# A nanobody against the charged face of a DUF5615 protein

This site on a DUF5615 domain-containing protein from Alphaproteobacteria poses a problem of mixed chemistry. Acidic and basic side chains crowd together along a helix and a neighbouring loop, with nonpolar residues close by. A binder has to make up for the water it strips from those charges while also fitting the greasy surface beside them.

The target sequence is: MKFLVDAQLPPGLCDWLREKGHEAIHVRDLGEQVFTDIRIAQILEAEQSILLSKDEDFVTLRLPDRFAFLWLRCGNISNRGLAAWLELEWVSVERRLDAGARFITLR

The starting nanobody (VHH) is: QVQLQESGGGLVQPGGSLRLSCAASGSTFSSYSLGWYRQPPGKQREWVATIIKSGSTFYADSVKGRFAISRDNAKNTVYLQMNDLKPEDTAVYYCNANLMVDDSWGQGTQVTVSS

Backbone model:
Amino acid sequence: MKFLVDAQLPPGLCDWLREKGHEAIHVRDLGEQVFTDIRIAQILEAEQSILLSKDEDFVTLRLPDRFAFLWLRCGNISNRGLAAWLELEWVSVERRLDAGARFITLR
Amino acid sequence: QVQLQESGGGLVQPGGSLRLSCAASGSTFSSYSLGWYRQPPGKQREWVATIIKSGSTFYADSVKGRFAISRDNAKNTVYLQMNDLKPEDTAVYYCNANLMVDDSWGQGTQVTVSS
């Protein structure tokens, strides 16, 4: 699967996703100076990528089914804590995405 | 935690080749994901290629088929072989080493592709 990792998440999450067998790019690495949420939504649609973000604004922007969204509701968490938390949930998340889920919320 | 130094940049004609090297010191190299980034004149830095801990490689679309990333863990070195160079490849090239908790950048090496 192909993921786009939002600016609030660590760039190292891209390498974690690659170790899980996926493609990933971080928003800061797309070569554009400023990203609006509207521009990010356009990129997600064009690339058919899955958004990884903590930002609830994309709940509305993805409607009716513009792109798949994995919404991380983890609050203030260290990068080590984020990695451990995702590791625990990841088999379930992958199975749901493979089955065609387009919106997943993790707490 | 890891210190990175790029080398191998220079001036090359269109269609030419260069090999960039990035030497690492100070930390366990084999645990890092390693990447190359570039900053063209007047533009934002952009991702070029990544080699992850397991050895799998990933490329930006603009360089696929022309560039090859590799690593030598015994020498603590990552390489970027750049073939069929174009003027749009002109940039400062940066090496990056990444662990989830931390990342490190080199100082950059200039690549200029000009007639």

Every structure and binding change here comes from a computational model judging predicted interfaces, with nothing measured. Residues are numbered sequentially along each chain, without an antibody numbering scheme. Each candidate is made from the best design so far and compared with it.

## The CDRs along the charged helix and loop

In the S54D variant, predicted recognition of the target is much poorer. Binder S54, in CDR2, makes a backbone hydrogen bond to target E19, and with aspartate there the model cannot place the nanobody reliably. The likely trouble is a new carboxylate right beside the glutamate's.

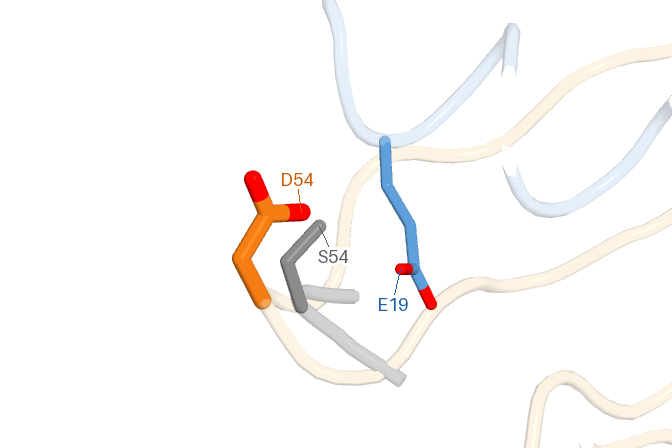
Binder edit S54D beside target E19, with the old side chain in gray, the new one in orange and the target in blue. The close-ups each come from a single predicted structure, whose polar contacts are dashed; some don't hold up in repeat predictions, and the text doesn't count them.

After N98K, in CDR3, modelled binding deteriorates. The asparagine only grazes target G12 and D15, and the lysine variant has no dependable docking. A positive charge near D15 looks reasonable on paper, but charge alone is apparently not enough here.

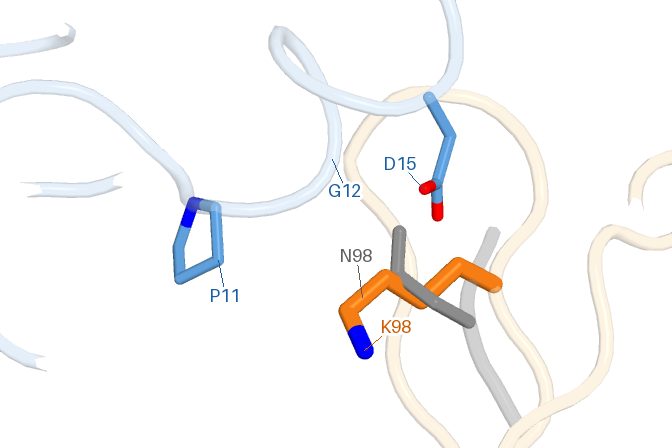
Binder edit N98K with target P11, G12 and D15.

The S33T variant is predicted to bind far less strongly. Binder S33, in CDR1, rests against target D15, whereas the threonine version leaves the complex poorly defined. Threonine keeps the hydroxyl and adds a methyl group, so I suspect there is little spare room.

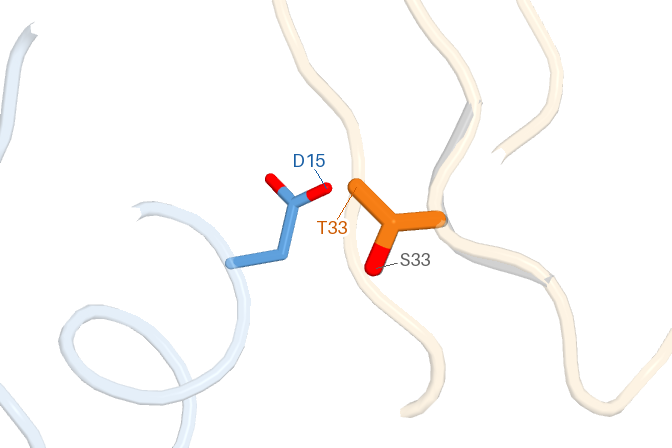
Binder edit S33T near target D15, with the variant laid onto the earlier design's pose.

Given T50W, computed binding drops steeply. The small CDR2 threonine lies against target R18, and no trustworthy arrangement emerges with tryptophan. An indole can stack well on arginine, but it probably needs more space than this position offers.

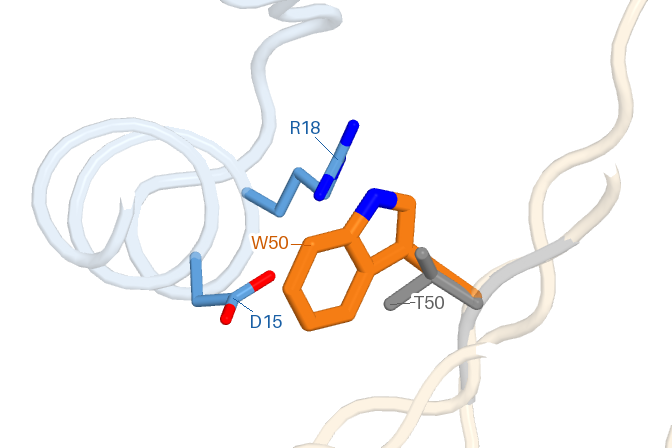
Binder edit T50W with target D15 and R18, superimposed on the earlier design's pose.

With S33G, recognition is expected to deteriorate sharply. Glycine removes the binder side chain that meets target D15, and the docking becomes uncertain. Lost contact or a looser CDR1 could be responsible. Together with the threonine result, this suggests a narrow size preference around serine.

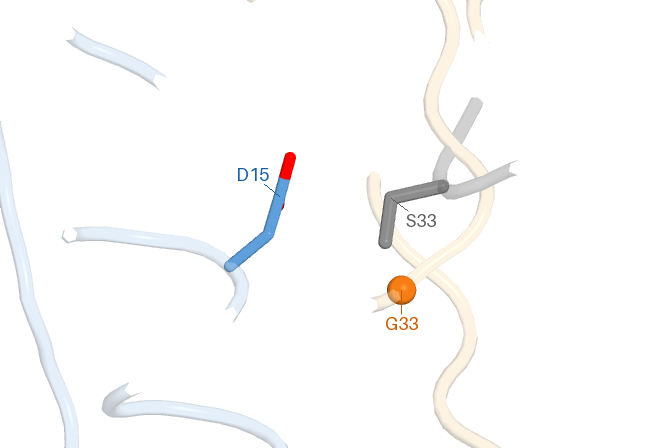
Binder edit S33G beside target D15.

In the D103H variant, predicted recognition is poorer. Binder D103, in CDR3, forms a salt bridge with target R28. The histidine variant gives no reliable contacts to inspect, but a mostly neutral imidazole would presumably be a poor substitute in that ion pair.

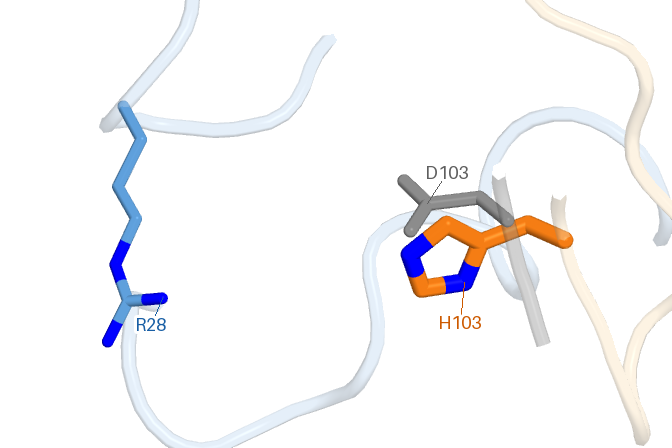
Binder edit D103H beside target R28.

After S33A, I52L and S54R together, modelled binding deteriorates badly. In the starting binder, S33 meets target D15, I52 lies against target R18 and E19, and S54 hydrogen-bonds to that same glutamate. The variant has no settled placement. Arginine might seem a natural partner for E19, but its effect cannot be separated from the other edits.

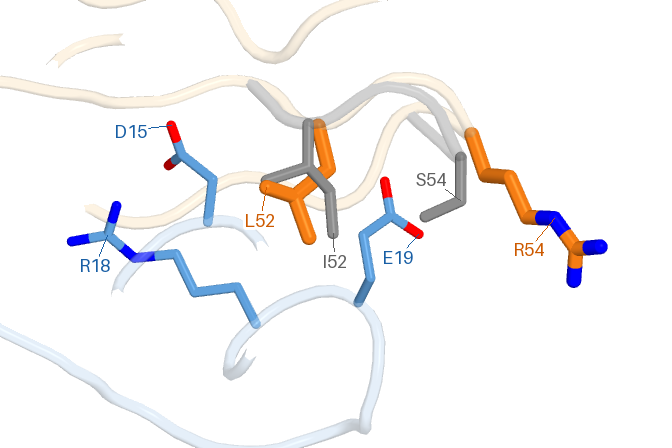
Binder edits I52L and S54R with target D15, R18 and E19, overlaid on the earlier design's pose.

The I52L variant, with no other edit, is predicted to bind much less strongly. Isoleucine's packing on target R18 and E19 gives way to an ill-defined complex. Leucine has the same size and similar greasiness but branches one carbon farther out, which points to shape as the issue at this CDR2 position.

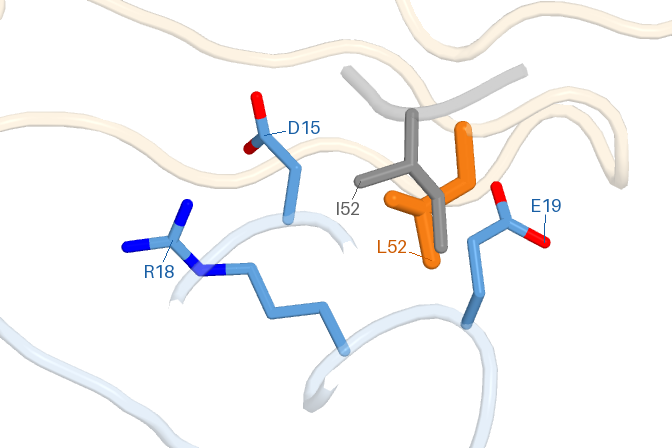
Binder edit I52L with target D15, R18 and E19.

Given N98R, computed binding rises. Where asparagine hardly reaches the target, arginine lies against P11 and G12 at the start of the target helix. The binder's framework W47 also gains a backbone-to-backbone hydrogen bond with target D29. Since lysine does not help, I would look to arginine's reach and flat guanidinium group for the explanation. N98R is carried forward.

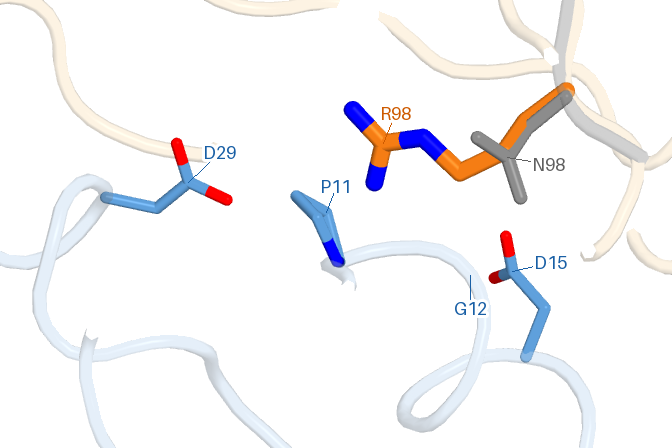
Binder edit N98R with target P11, G12, D15 and D29.

## CDR2 around target R18 and E19

If I52D is added, recognition is expected to deteriorate severely. The binder loses the isoleucine that lies along target R18 and E19, and the model finds no convincing alternative fit. Aspartate could in principle pair with R18, but it has a different shape and would also bring negative charge close to E19.

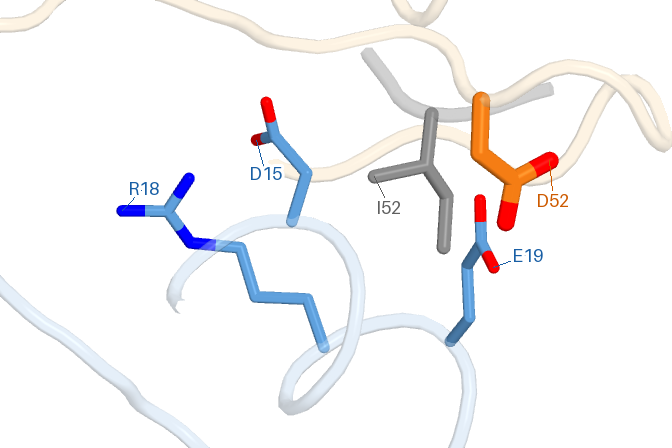
Binder edit I52D with target D15, R18 and E19.

In the S54A variant, predicted recognition is essentially intact. In the best design so far, binder S54 hydrogen-bonds to target E19 through both backbone and side chain, while alanine only brushes it. Those bonds seem to be worth little overall, perhaps because water serves as well. That also supports blaming S54D on the added charge. With no clear gain, serine stays.

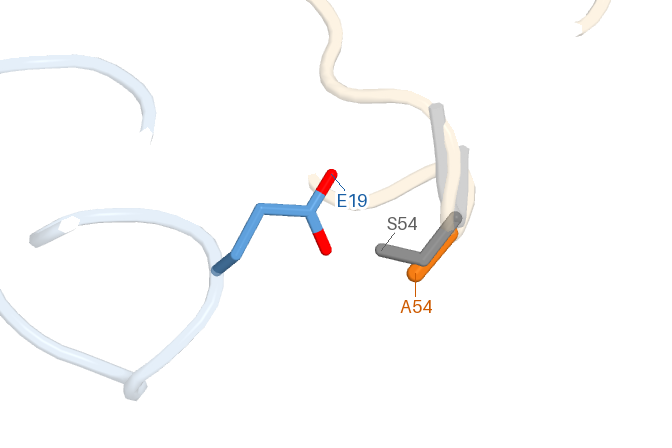
Binder edit S54A beside target E19.

After I52Q, S54N and R98K, modelled binding deteriorates greatly. These edits replace the binder residues that pack against target R18 and E19, hydrogen-bond to E19, and cover P11 and G12, and the resulting orientation is uncertain. Earlier candidates make positions 52 and 98 the natural suspects, though this one isolates neither.

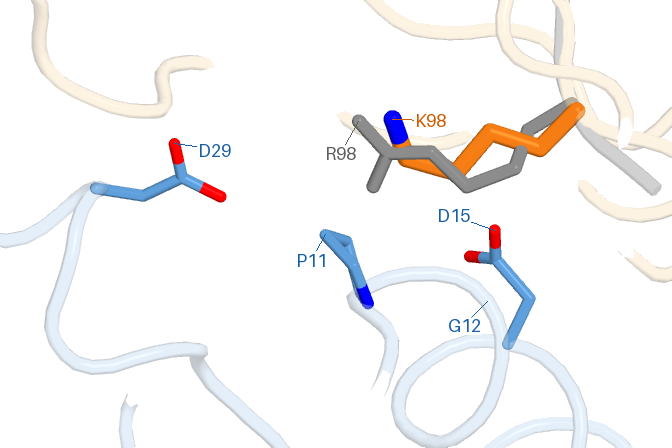
Binder edit R98K with target P11, G12, D15 and D29, laid onto the earlier design's pose.

The I52Y variant is predicted to bind far less strongly. Tyrosine puts a large ring where the compact isoleucine meets target R18 and E19, and no credible complex results. Crowding is plausible at a position that does not even accept leucine.

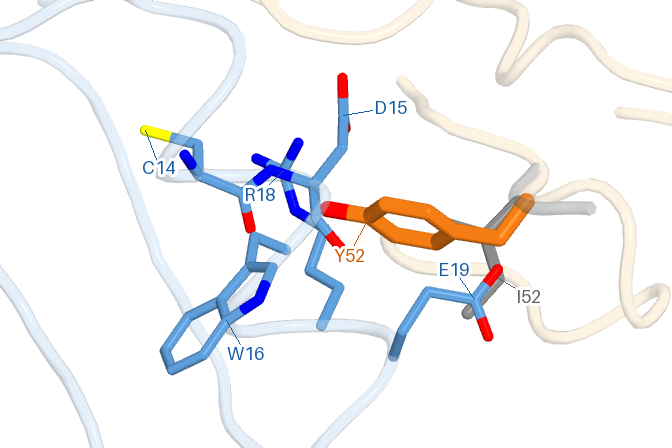
Binder edit I52Y with target C14, D15, W16, R18 and E19, superimposed on the earlier design's pose.

## CDR2 and the nonpolar patch under CDR3

Given I52T, S56R and M100F together, computed binding rises. In CDR2, T52 keeps the packing on target R18 and E19 and adds a hydrogen bond to E19. Threonine branches at the beta carbon as isoleucine does, which may be why it fits. Binder R56 reaches target G21, where serine had no steady contact.

In CDR3, F100 retains methionine's contacts with target G12, L13, W16, N79 and A83 and extends to P10 and L82. A broad, rigid ring should suit this largely nonpolar patch between helices. Elsewhere, target D15 gains a hydrogen bond from binder S33 and a salt bridge from binder R98. The binder also gives up a salt bridge from R45 to target D29 and a backbone hydrogen bond from K53 to target E19. All three edits are carried forward, and none can be credited alone.

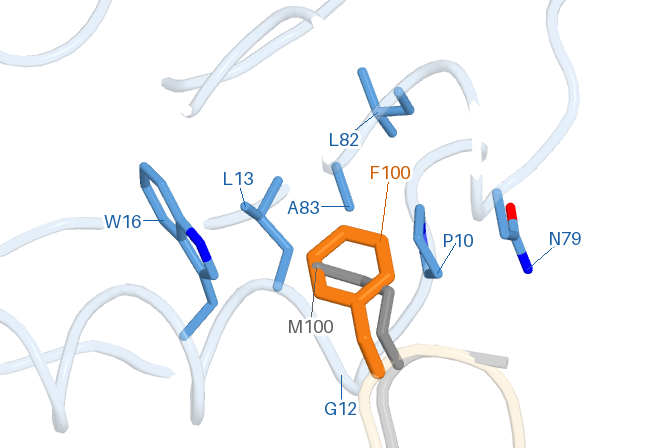
Binder edit M100F among target P10, G12, L13, W16, N79, L82 and A83.

## The margins of the interface

With L99S, recognition is expected to improve. Leucine and serine alike only skim target G12 from this CDR3 position. Binder K53 regains its backbone hydrogen bond to target E19, while binder S33 loses its hydrogen bond to target D15 and binder F100 its contact with target G12. These shifts do not readily explain the gain. L99S is kept.

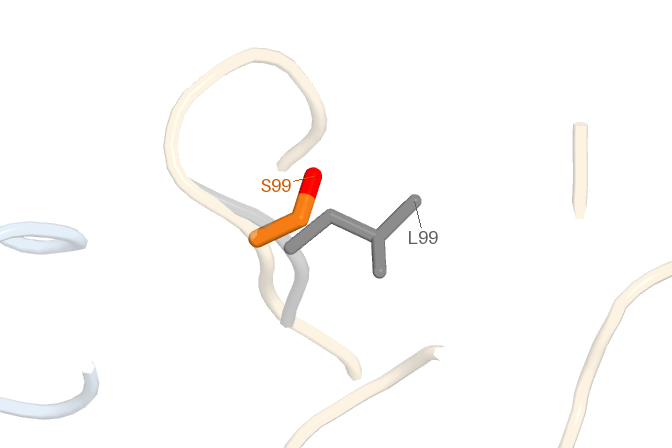
Binder edit L99S, with no target residue close enough to be drawn.

In the variant with F29S and T57I, predicted recognition is better. Neither binder position, 29 in CDR1 or 57 in CDR2, has a steady target contact before or after. An effect on loop conformation is conceivable, but the contacts reveal neither the cause nor which edit matters. Both join the best design so far.

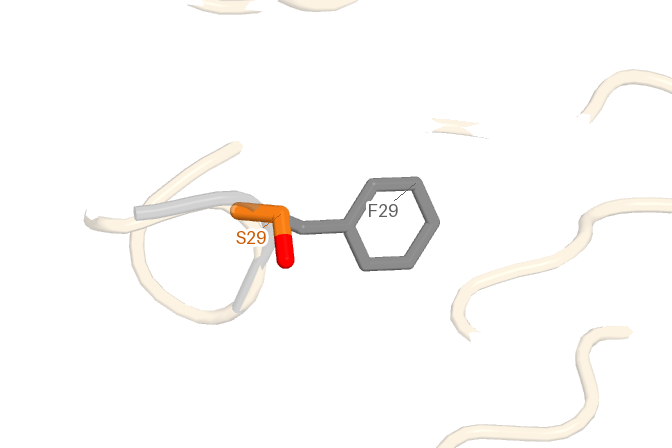
Binder edit F29S, with no target residue near enough to appear.

## Where CDR2 and CDR3 meet the helices

After T52D, S54F and R98S, modelled binding deteriorates sharply. The binder loses the hydroxyls at 52 and 54 that bond to target E19, along with the arginine that covers target P11 and G12 and pairs with D15. The model cannot settle on a placement. Adding an acid while removing a base probably suits these target carboxylates poorly, though the blame cannot be divided.

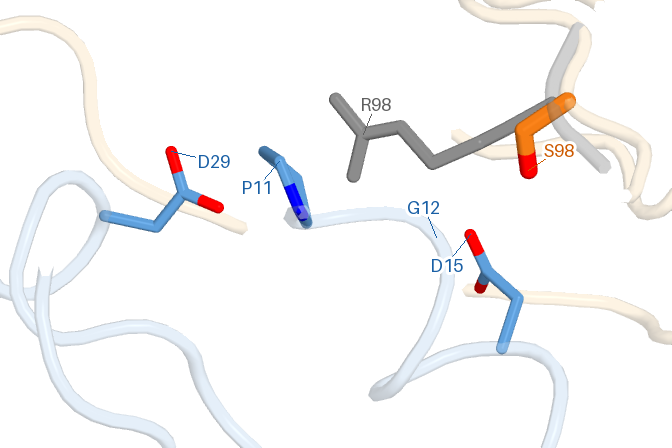
Binder edit R98S with target P11, G12, D15 and D29, overlaid on the earlier design's pose.

The variant with T52I, R56I and V101F is predicted to bind much less strongly. Binder I52 still lies against target R18 and E19 but lacks threonine's hydrogen bond. Binder R56, which by now touches target E19 and G21 and hydrogen-bonds to the E19 backbone, becomes an isoleucine with no lasting contact. In CDR3, F101 meets target N79 and R80, as valine does.

Binder T50 also loses its packing and hydrogen bond with target R18, and binder F58 leaves target G21, although binder R98 gains a salt bridge with target D29. I read this as a loosening of CDR2's hold, without assigning it to any one edit. None of the three is kept.

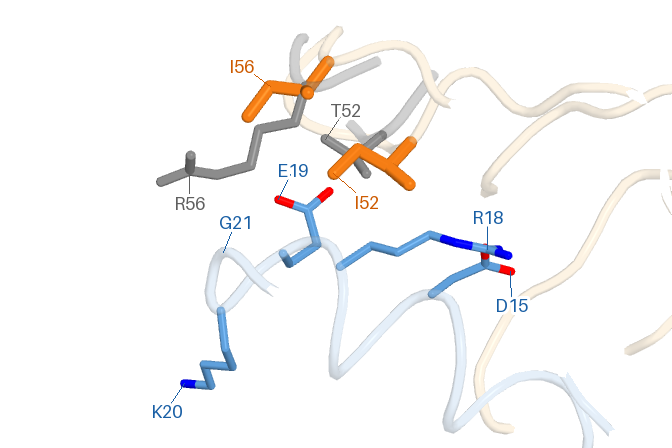
Binder edits T52I and R56I with target D15, R18, E19, K20 and G21.

## The interface as a whole

The best design overall carries F29S, I52T, S56R, T57I, N98R, L99S and M100F. Its interface is modelled with confidence, and its predicted binding is far better than the starting nanobody's.

Its sequence is: QVQLQESGGGLVQPGGSLRLSCAASGSTSSSYSLGWYRQPPGKQREWVATITKSGRIFYADSVKGRFAISRDNAKNTVYLQMNDLKPEDTAVYYCNARSFVDDSWGQGTQVTVSS

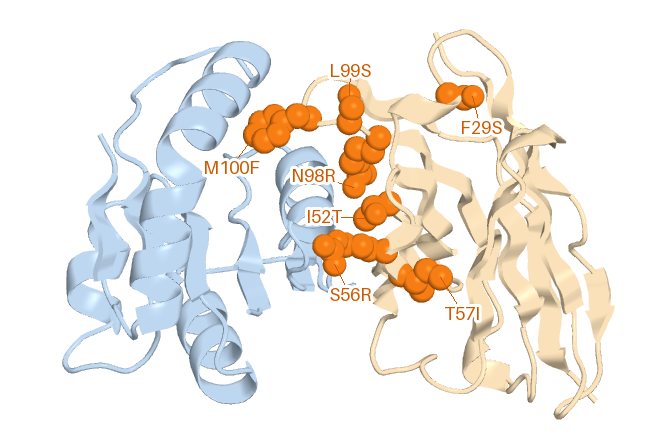
The whole final complex, with the target in pale blue, the binder in pale orange and the side chains that differ from the start as orange spheres.

Along the target's charged helix, the predictions favor small hydroxyl-bearing binder residues: S33 against D15, T50 against R18, and T52 against R18 and E19. Position 52 appears to need a compact, beta-branched side chain, while 54 accepts serine or alanine. Binder arginines flank this group, with R98 on target P11, G12 and D15, and R56 on target E19 and G21. Binder F100 covers the nonpolar patch around target L13, W16 and L82, and V101 lies beside it on target N79 and R80. The support for T52, R56 and F100 comes from combined edits. Framework Y37, Q44, R45 and W47, never edited, hold the target loop from D29 to Q33.

The predictions argue against aspartate at binder positions 52 and 54, large rings at 50 and 52, leucine at 52, threonine or glycine at 33, and lysine as a stand-in for arginine at 98. They also prefer aspartate to histidine at 103, although its starting salt bridge is absent from the final interface. Overall, they favor a close fit of small polar side chains on the charged helix, arginines at its ends, and hydrophobic bulk over the nonpolar patch.